The binder, a minibinder of 87 residues, covered a surface of spore coat protein Y from an unclassified Geomicrobium that was built largely of loops, with acidic side chains scattered around hydrophobic ones.

Target sequence: MKSFHCHSCSSCSKNTCSCVCETLKGIAKEQDRVQKSCGNGCYEKLLNPEPVYDTVPLILTTNMNRLLYALGDTREGESFITVFFRVDRVDGNCAVLELLRPFPELEIPAGMADVPLNQVVRNNDLLLVRTGQCTIVDCECLCTLKCLDPSFVE

Starting binder sequence: SPPETPEEVVEAIDRFERNDPHRGYYRRRLRFIAYQARRGKPEALARVVRLSAIALRRASPSQRETLIERFARLRRAAARAIERAAQ

Predicted complex (target, then binder):
Amino acid sequence: MKSFHCHSCSSCSKNTCSCVCETLKGIAKEQDRVQKSCGNGCYEKLLNPEPVYDTVPLILTTNMNRLLYALGDTREGESFITVFFRVDRVDGNCAVLELLRPFPELEIPAGMADVPLNQVVRNNDLLLVRTGQCTIVDCECLCTLKCLDPSFVE
Amino acid sequence: SPPETPEEVVEAIDRFERNDPHRGYYRRRLRFIAYQARRGKPEALARVVRLSAIALRRASPSQRETLIERFARLRRAAARAIERAAQ
């Protein structure tokens, strides 16, 4: 069989990707701790009236600070674009990322190649919904990671 | 006059909460409720209940009666929108 080498980009193989990968592992561990916590049930709500958040939403970039984005599907057969992710786990060099569906939806305007930054950076009305859909990325290709407020996640 | 839409009630709640430090938290979820109701999604009603519970736990005594009234209107408007979308 003829082998096609898909070399990781040389900038993604640097320590920046390793730093992001370790951070993803830490975030995944904390998310798992919250989800597996059996609270004190009967009176925990009286002591802590605030919602419990189990998701740190993430924006990631790849080589040359390009946003990582993915396409997802709804149950109704519609598609959506997202740049927002929840780390599910990191297996070796593979980060398994759950797609978070944005509301309002992201759009690539006619004549543009990417999601405009103003839909990503300044959207204080952004709500993110867990989809259960995942994508796998090479940890070494991730260059930056930005954590968003967990309260953005429904 | 015509019955209130979910969007109209969402705006009434947002105006009432305009000085609340959690305004953004409520506004994002209120807008999503209206969106789901317009698309006939019955889970919008459960979201009204959950959001009202959070808002009422945080509310001062002076805000409570108004919030109860506003969320009751939202639930009714969402139910009408869901029923209309099913036709």
């Amino acid at each position: 069989m003829k082998s096609f080498h898909c070399h990781s980009c040389s900038s993604c193989s640097k320590n920046t990707c390793s730093c992001v990968c370790e951070t993803l592992k830490g975030i995944a561990k904390e998310q798992d701790r919250v989800q597996k916590s059996c609270g004190n049930g009967c009176y925990e709500k009286l002591l802590n009236p605030e919602p419990v958040y189990d998701t740190v939403p993430l924006i990631l970039t790849t080589n040359m600070n390009r946003l990582l984005y993915a396409l997802g599907d709804t149950r109704e057969g519609e598609s959506f674009i997202t740049v927002f992710f929840r780390v599910d786990r990191v297996d070796g060099n593979c980060a398994v990322l759950e797609l978070l569906r944005p509301f309002p939806e992201l759009e690539i305007p006619a004549g543009m190649a990417d999601v405009p930054l103003n839909q990503v950076v300044r959207n204080n009305d952004l709500l993110l919904v867990r989809t259960g859909q995942c994508t796998i990325v090479d940890c070494e290709c991730l260059c930056t990671l930005k954590c968003l407020d967990p309260s953005f996640v429904e | 006059s015509p019955p209130e839409t979910p969007e109209e009630v969402v705006e009434a709640i947002d105006r009432f909460e305009r000085n609340d430090p959690h305004r953004g938290y409520y506004r994002r979820r209120l807008r999503f409720i209206a969106y789901q109701a317009r698309r006939g999604k019955p889970e919008a009603l459960a979201r009204v209940v959950r959001l009202s519970a959070i808002a009422l736990r945080r509310a001062s005594p002076s805000q409570r009666e108004t919030l109860i009234e506003r969320f009751a209107r939202l639930r009714r408007a969402a139910a009408r929108a869901i029923e209309r979308a099913a036709q």

Binder helix 2 lay across the target's F103, L127 and V129 and reached D125 and the C-terminal stretch from S151 to E154. Helix 3 met E154 and the target loop carrying P49, E50 and P51. All structures and binding effects here came from computation, not measurement. Each mutant was compared with the reference, the best design up to that point, and every swap was in the binder.

## Mutant 1: R29Y+R58A

With R29Y+R58A, the predicted association with the target deteriorated sharply. R29, on helix 2, had rested on target L127, hydrogen-bonded to the backbone of S151 and V153, and formed a salt bridge with E154. R58, on helix 3, had paired with target E50. Neither replacement carried a positive charge, and no reliable pose emerged to show which loss mattered more.

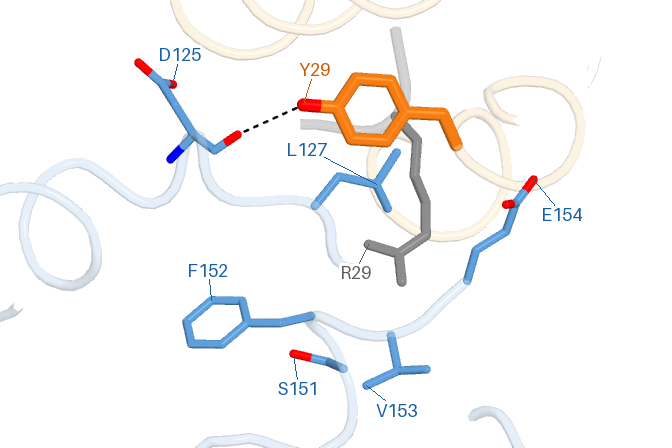
R29Y near target L127 and S151 to E154, with the old side chain gray, the new one orange and target residues blue. In every panel, a dashed line is a polar contact in that particular model; the description keeps to bonds found in a majority of the models.

## Mutant 2: R28A+R29K

The R28A+R29K mutant was predicted to bind far less strongly than the reference. R28, also on helix 2, had hydrogen-bonded to the target backbone at N124 and L126 while lying against D125, L126, L127 and F152. Alanine could do little of that. Lysine at 29 kept the charge but lacked arginine's broad array of hydrogen-bond donors. Either change might explain why the pose became uncertain.

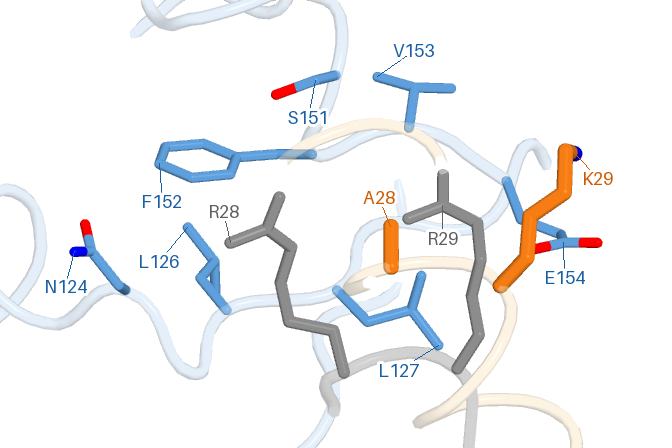
R28A+R29K among target N124, L126, L127 and S151 to E154.

## Mutant 3: R29H+Y35I

R29H+Y35I came out far behind the reference in the prediction, without a dependable pose. Histidine was shorter than R29 and mostly neutral, probably a poor match for the target's acidic C-terminus. Further along helix 2, isoleucine removed the ring that Y35 had laid against target F103.

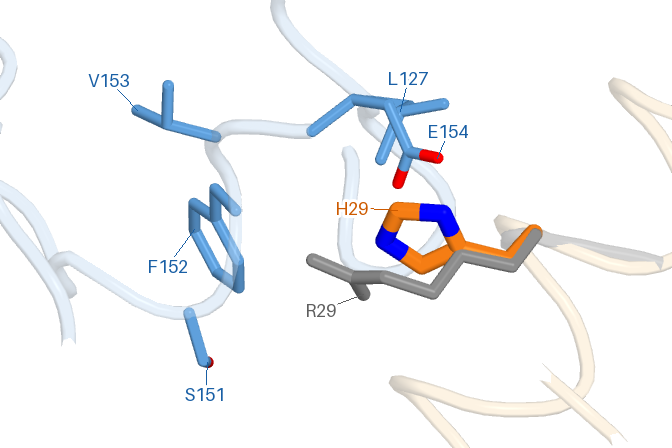
R29H laid onto the earlier design's pose, beside target L127 and S151 to E154.

## Mutant 4: R27E+R50K

For R27E+R50K, the computed verdict was much worse. R27, on helix 2, had formed a salt bridge with target D125, whereas binder R50, on helix 3, had only grazed target E154. Putting glutamate near an aspartate was the likelier problem, although the swaps were not separated and the mutant could not be placed with confidence.

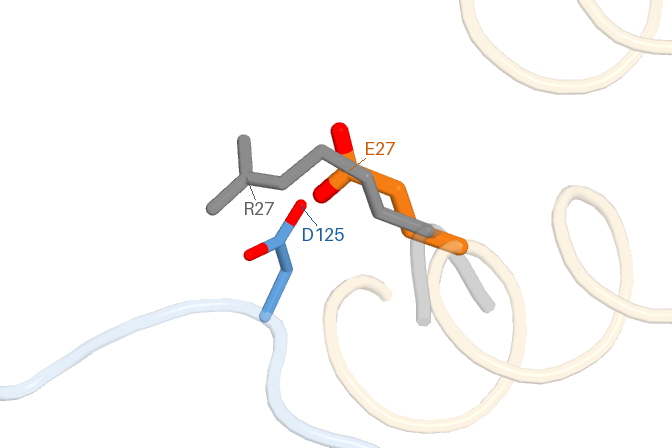
R27E beside target D125.

## Mutant 5: R27K+R47F

Set against the reference, R27K+R47F was predicted to bind far more weakly. Lysine at 27 could in principle still pair with target D125. Phenylalanine, however, could not reproduce the salt bridge that R47 had made from helix 3 while lying against target E154. With no trustworthy pose, that explanation remained an inference.

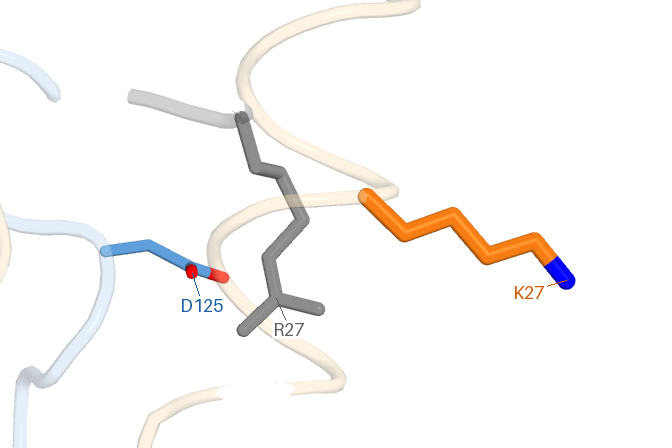
R27K laid onto the earlier design's pose, next to target D125.

## Mutant 6: V48T+R58W

Predicted affinity following V48T+R58W turned out lower. Position 48, on helix 3, made no lasting target contact as either residue. W58 settled against target E50 and P51 but gave up the arginine's salt bridge to E50. The new packing may not have repaid that loss, though the polar threonine could also have disturbed the binder itself.

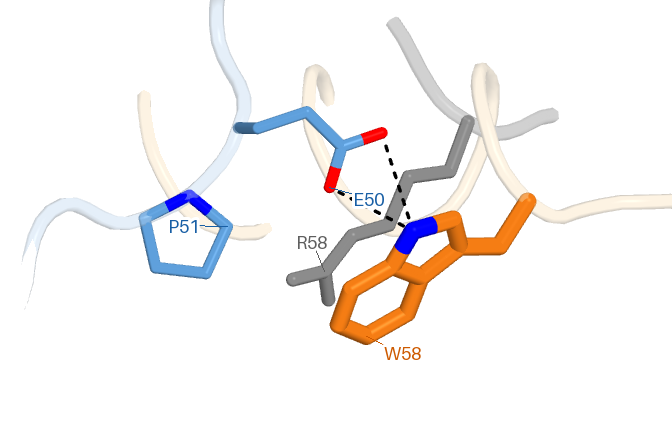
R58W beside target E50 and P51.

## Mutant 7: F32Y+R47W

With F32Y+R47W, the modelled association weakened greatly, and no convincing pose remained. F32, on helix 2, had sat on target F103, L127 and V129, and tyrosine kept its ring while adding a hydroxyl. Tryptophan at 47 put a bulky, neutral group where arginine had paired with target E154. As in mutant 5, losing that charge was a plausible cause.

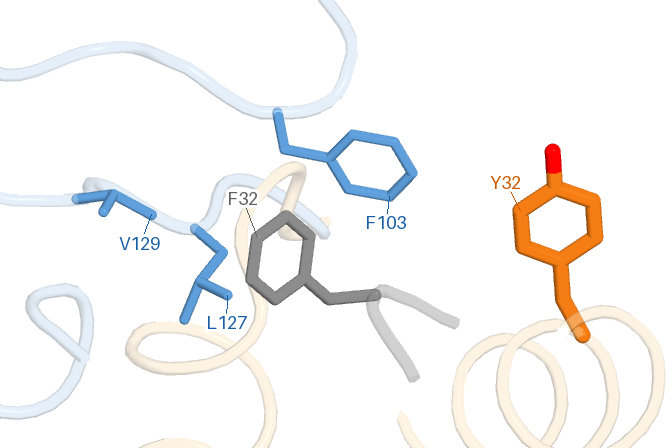
F32Y laid onto the earlier design's pose, against target F103, L127 and V129.

## Mutant 8: R31F

The R31F mutant was computed to bind much less strongly than the reference. R31, on helix 2, had formed a salt bridge with target D125, and the phenylalanine mutant had no well-defined pose. This single swap did isolate a position, suggesting that a greasy ring could not replace a positive charge beside that aspartate.

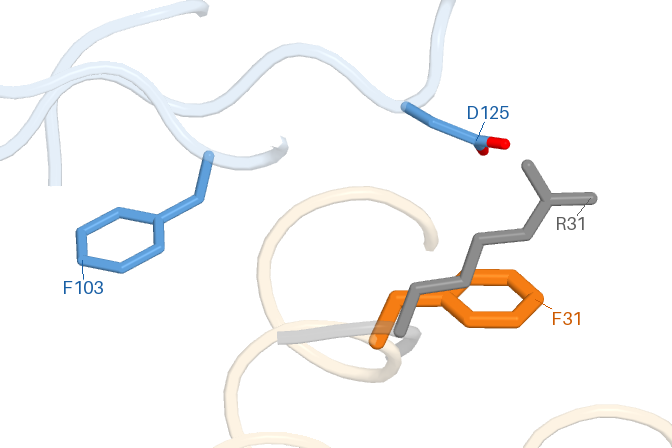
R31F near target F103 and D125.

## Mutant 9: H22Y+R47K

In the prediction, H22Y+R47K finished behind the reference. H22, in the loop before helix 2, had only brushed target E50, whereas Y22 hydrogen-bonded to it and leaned on both E50 and P51. K47 kept the packing and salt bridge with target E154, which binder F32 now touched too. Meanwhile, binder R29 lost its bridge to E154, and I54 lost contact with P51. The tyrosine may have displaced I54, but the mixed changes did not settle the cause.

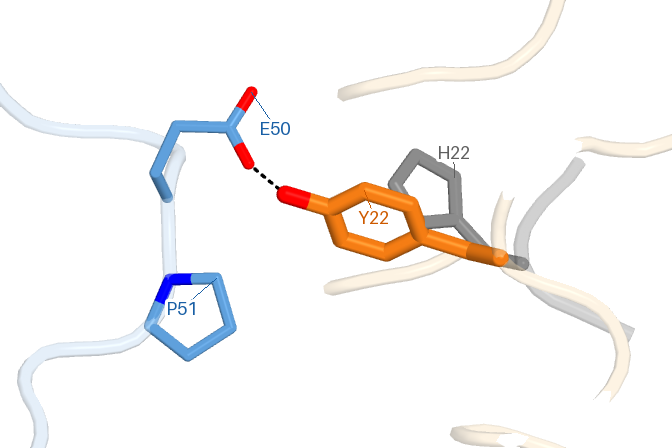
H22Y beside target E50 and P51.

## Mutant 10: R29Y+R58H

The computed call on R29Y+R58H was far worse, again with an unresolved pose. Histidine at 58 was polar but, being shorter and mostly neutral, an unlikely substitute for arginine opposite target E50. Sharing R29Y with mutant 1 cast suspicion on the tyrosine, although both mutants also lacked R58.

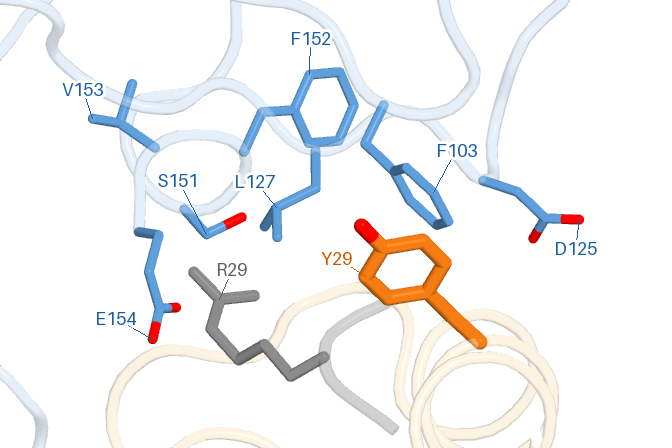
R29Y laid onto the earlier design's pose, near target F103, D125, L127 and S151 to E154.

## Mutant 11: Y25F+R57A

Compared with the reference, Y25F+R57A was predicted to bind tighter. On helix 2, F25 kept the tyrosine's packing on target P51 and Y53 but no longer touched S151. On helix 3, A57 rested against target P49, whose backbone R57 had hydrogen-bonded. Binder R28 also lost its hydrogen bond to L126. Nonpolar groups may have suited the prolines, though the contacts did not clearly explain the gain. Both swaps were carried into the new reference.

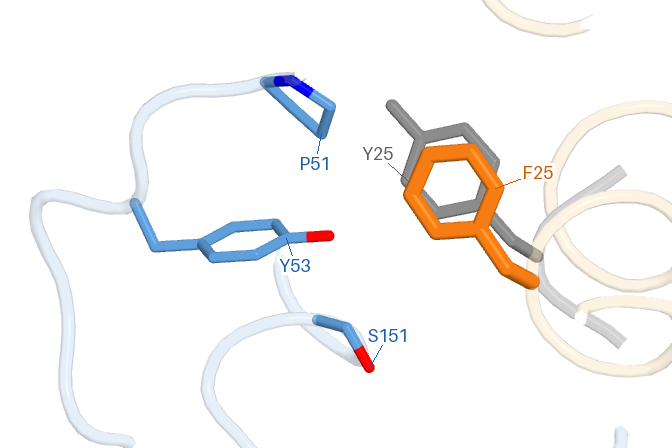
Y25F against target P51, Y53 and S151.

## Mutant 12: K41N

After K41N, the predicted affinity was lower. K41, in the loop between helices 2 and 3, had formed a salt bridge with target E76. The shorter, neutral asparagine made no persistent target contact. Binder R27 gained packing on target D125, but apparently not enough to offset the missing charge pair.

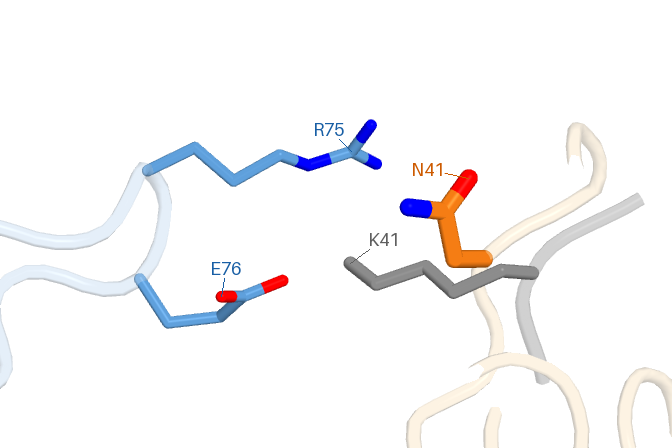
K41N near target R75 and E76.

## Mutant 13: F25W+R39A

With F25W+R39A, the association appeared far poorer in the model, which gave no secure pose. Tryptophan may have been too large for the place F25 occupied on target P51 and Y53. Alanine also removed the salt bridge from R39, on helix 2, to target E78, so steric and electrostatic effects were confounded.

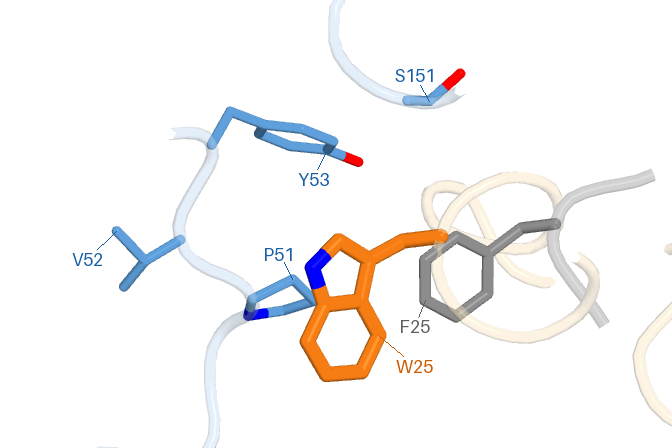
F25W near target P51, V52, Y53 and S151.

## Mutant 14: K41V+A53Y

The K41V+A53Y mutant was expected to bind much less strongly than the reference. Valine at 41, like asparagine, lost the bridge to target E76 and found no other partner. At binder position 53, on helix 3, tyrosine only skimmed target P49, as alanine had. The extra bulk thus offered no evident compensation, though the contacts did not account for so large a drop.

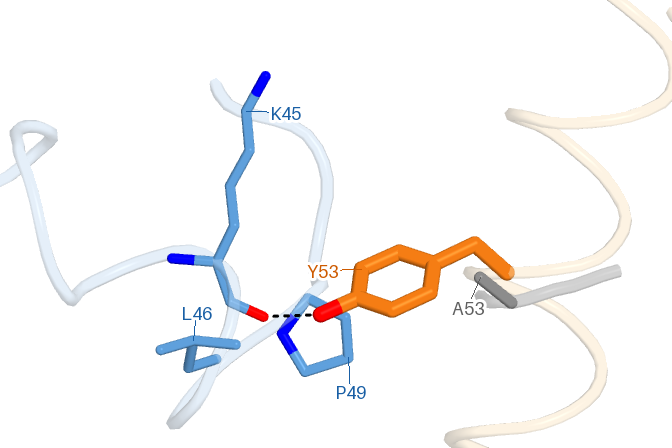
A53Y near target K45, L46 and P49.

## Mutant 15: G24S+I54W

G24S+I54W was predicted to fall well behind the reference, by a large margin and without a credible pose. G24, on helix 2, had made no regular target contact, while I54, on helix 3, had rested on target P51. Tryptophan could have crowded that loop, but giving position 24 a side chain might also have strained the binder.

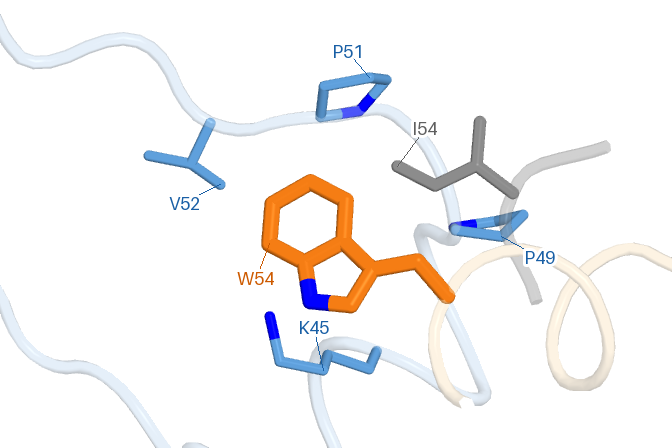
I54W near target K45, P49, P51 and V52.

## Mutant 16: R31K+F32L

For R31K+F32L, the prediction was much worse. K31 kept the salt bridge to target D125 and added packing against it. L32 still touched target F103 and L127 but no longer reached V129, and binder R47 stopped packing on E154. Leucine probably covered the hydrophobic patch less fully than a ring, although a cost from the lysine could not be excluded.

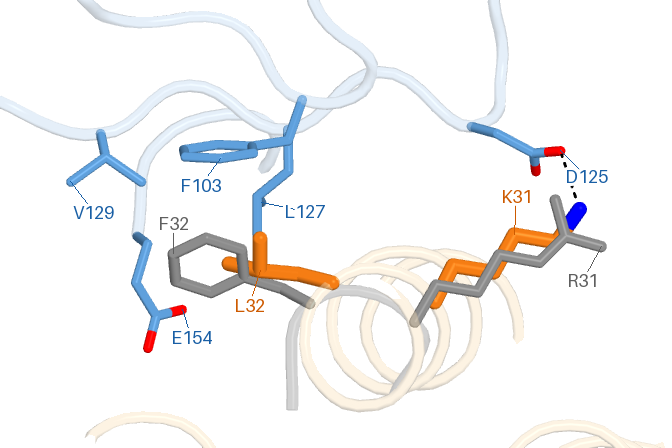
R31K+F32L facing target F103, D125, L127, V129 and E154.

## Mutant 17: F32Y

On its own, F32Y was predicted to bind tighter than the reference. Y32 covered target F103, L127 and V129 just as phenylalanine had, so the contacts left the gain unexplained. The hydroxyl may have suited the patch's polar edge. This result pointed to R47W as the trouble in mutant 7, although that mutant had lacked Y25F+R57A. F32Y joined the reference.

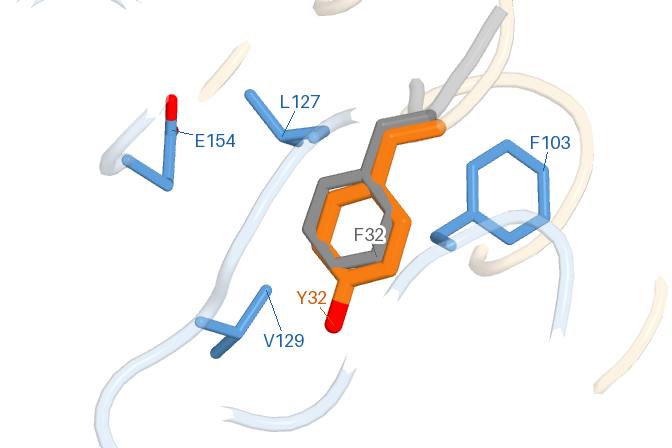
F32Y beside target F103, L127, V129 and E154.

## Mutant 18: R47K+A57H

Computed affinity following R47K+A57H turned out higher. K47 retained the packing and salt bridge with target E154, while H57 extended the alanine's contact with target P49 to include E50. Binder Y32 gained contact with E154, R29 lost its bridge to it, and R28 stopped packing on N124. A similar rearrangement around E154 had accompanied the predicted decline in mutant 9, so the partner swap or the background probably made the difference. Both swaps were kept.

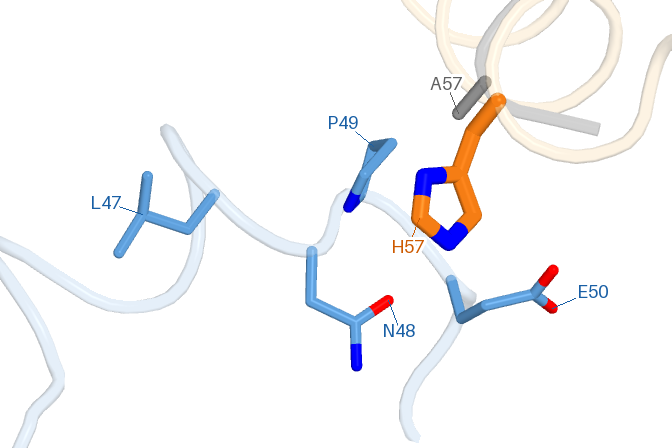
A57H against the target stretch from L47 to E50.

## The resulting design

Mutant 18 was the best overall. It carried Y25F+F32Y+R47K+R57H relative to the start, had a confidently modelled interface, and was predicted to bind far better than the starting design.

Final binder sequence: SPPETPEEVVEAIDRFERNDPHRGFYRRRLRYIAYQARRGKPEALAKVVRLSAIALHRASPSQRETLIERFARLRRAAARAIERAAQ

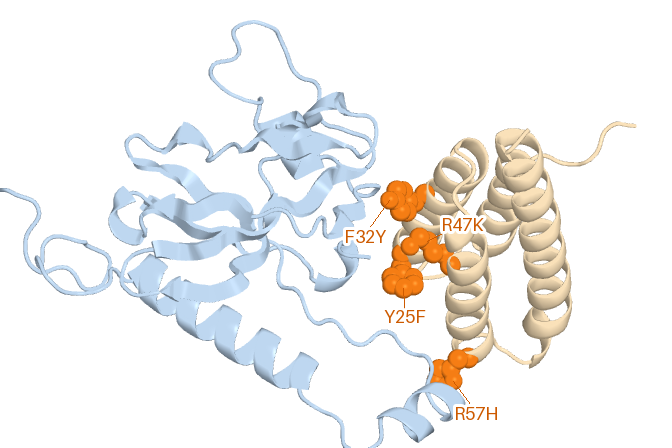
The whole final complex, with the target pale blue, the binder pale orange and side chains that differ from the start as orange spheres.

## What this target wanted

The predictions favored an aromatic contact flanked by positive charges. Binder position 32 needed a ring spanning target F103, L127 and V129, preferably tyrosine, with Y35 alongside on F103. R28 and R29 combined packing with hydrogen bonds to the target backbone, and every mutant that altered them was predicted to bind far worse, though neither was changed alone.

Single swaps supported a positive charge at 31 for target D125 and at 41 for E76, although the latter bridge was not evident in the final model. Paired swaps suggested the same at 47 for E154, where lysine sufficed, and at 58 for E50. Along the target loop from P49 to Y53, the favored set was binder F25, A53, I54 and H57.

The changes to avoid were removing those positive charges, placing an acid near target D125, and shrinking the ring at 32. Every mutant containing a new tryptophan, at 25, 47, 54 or 58, also lost predicted affinity, though always alongside another swap.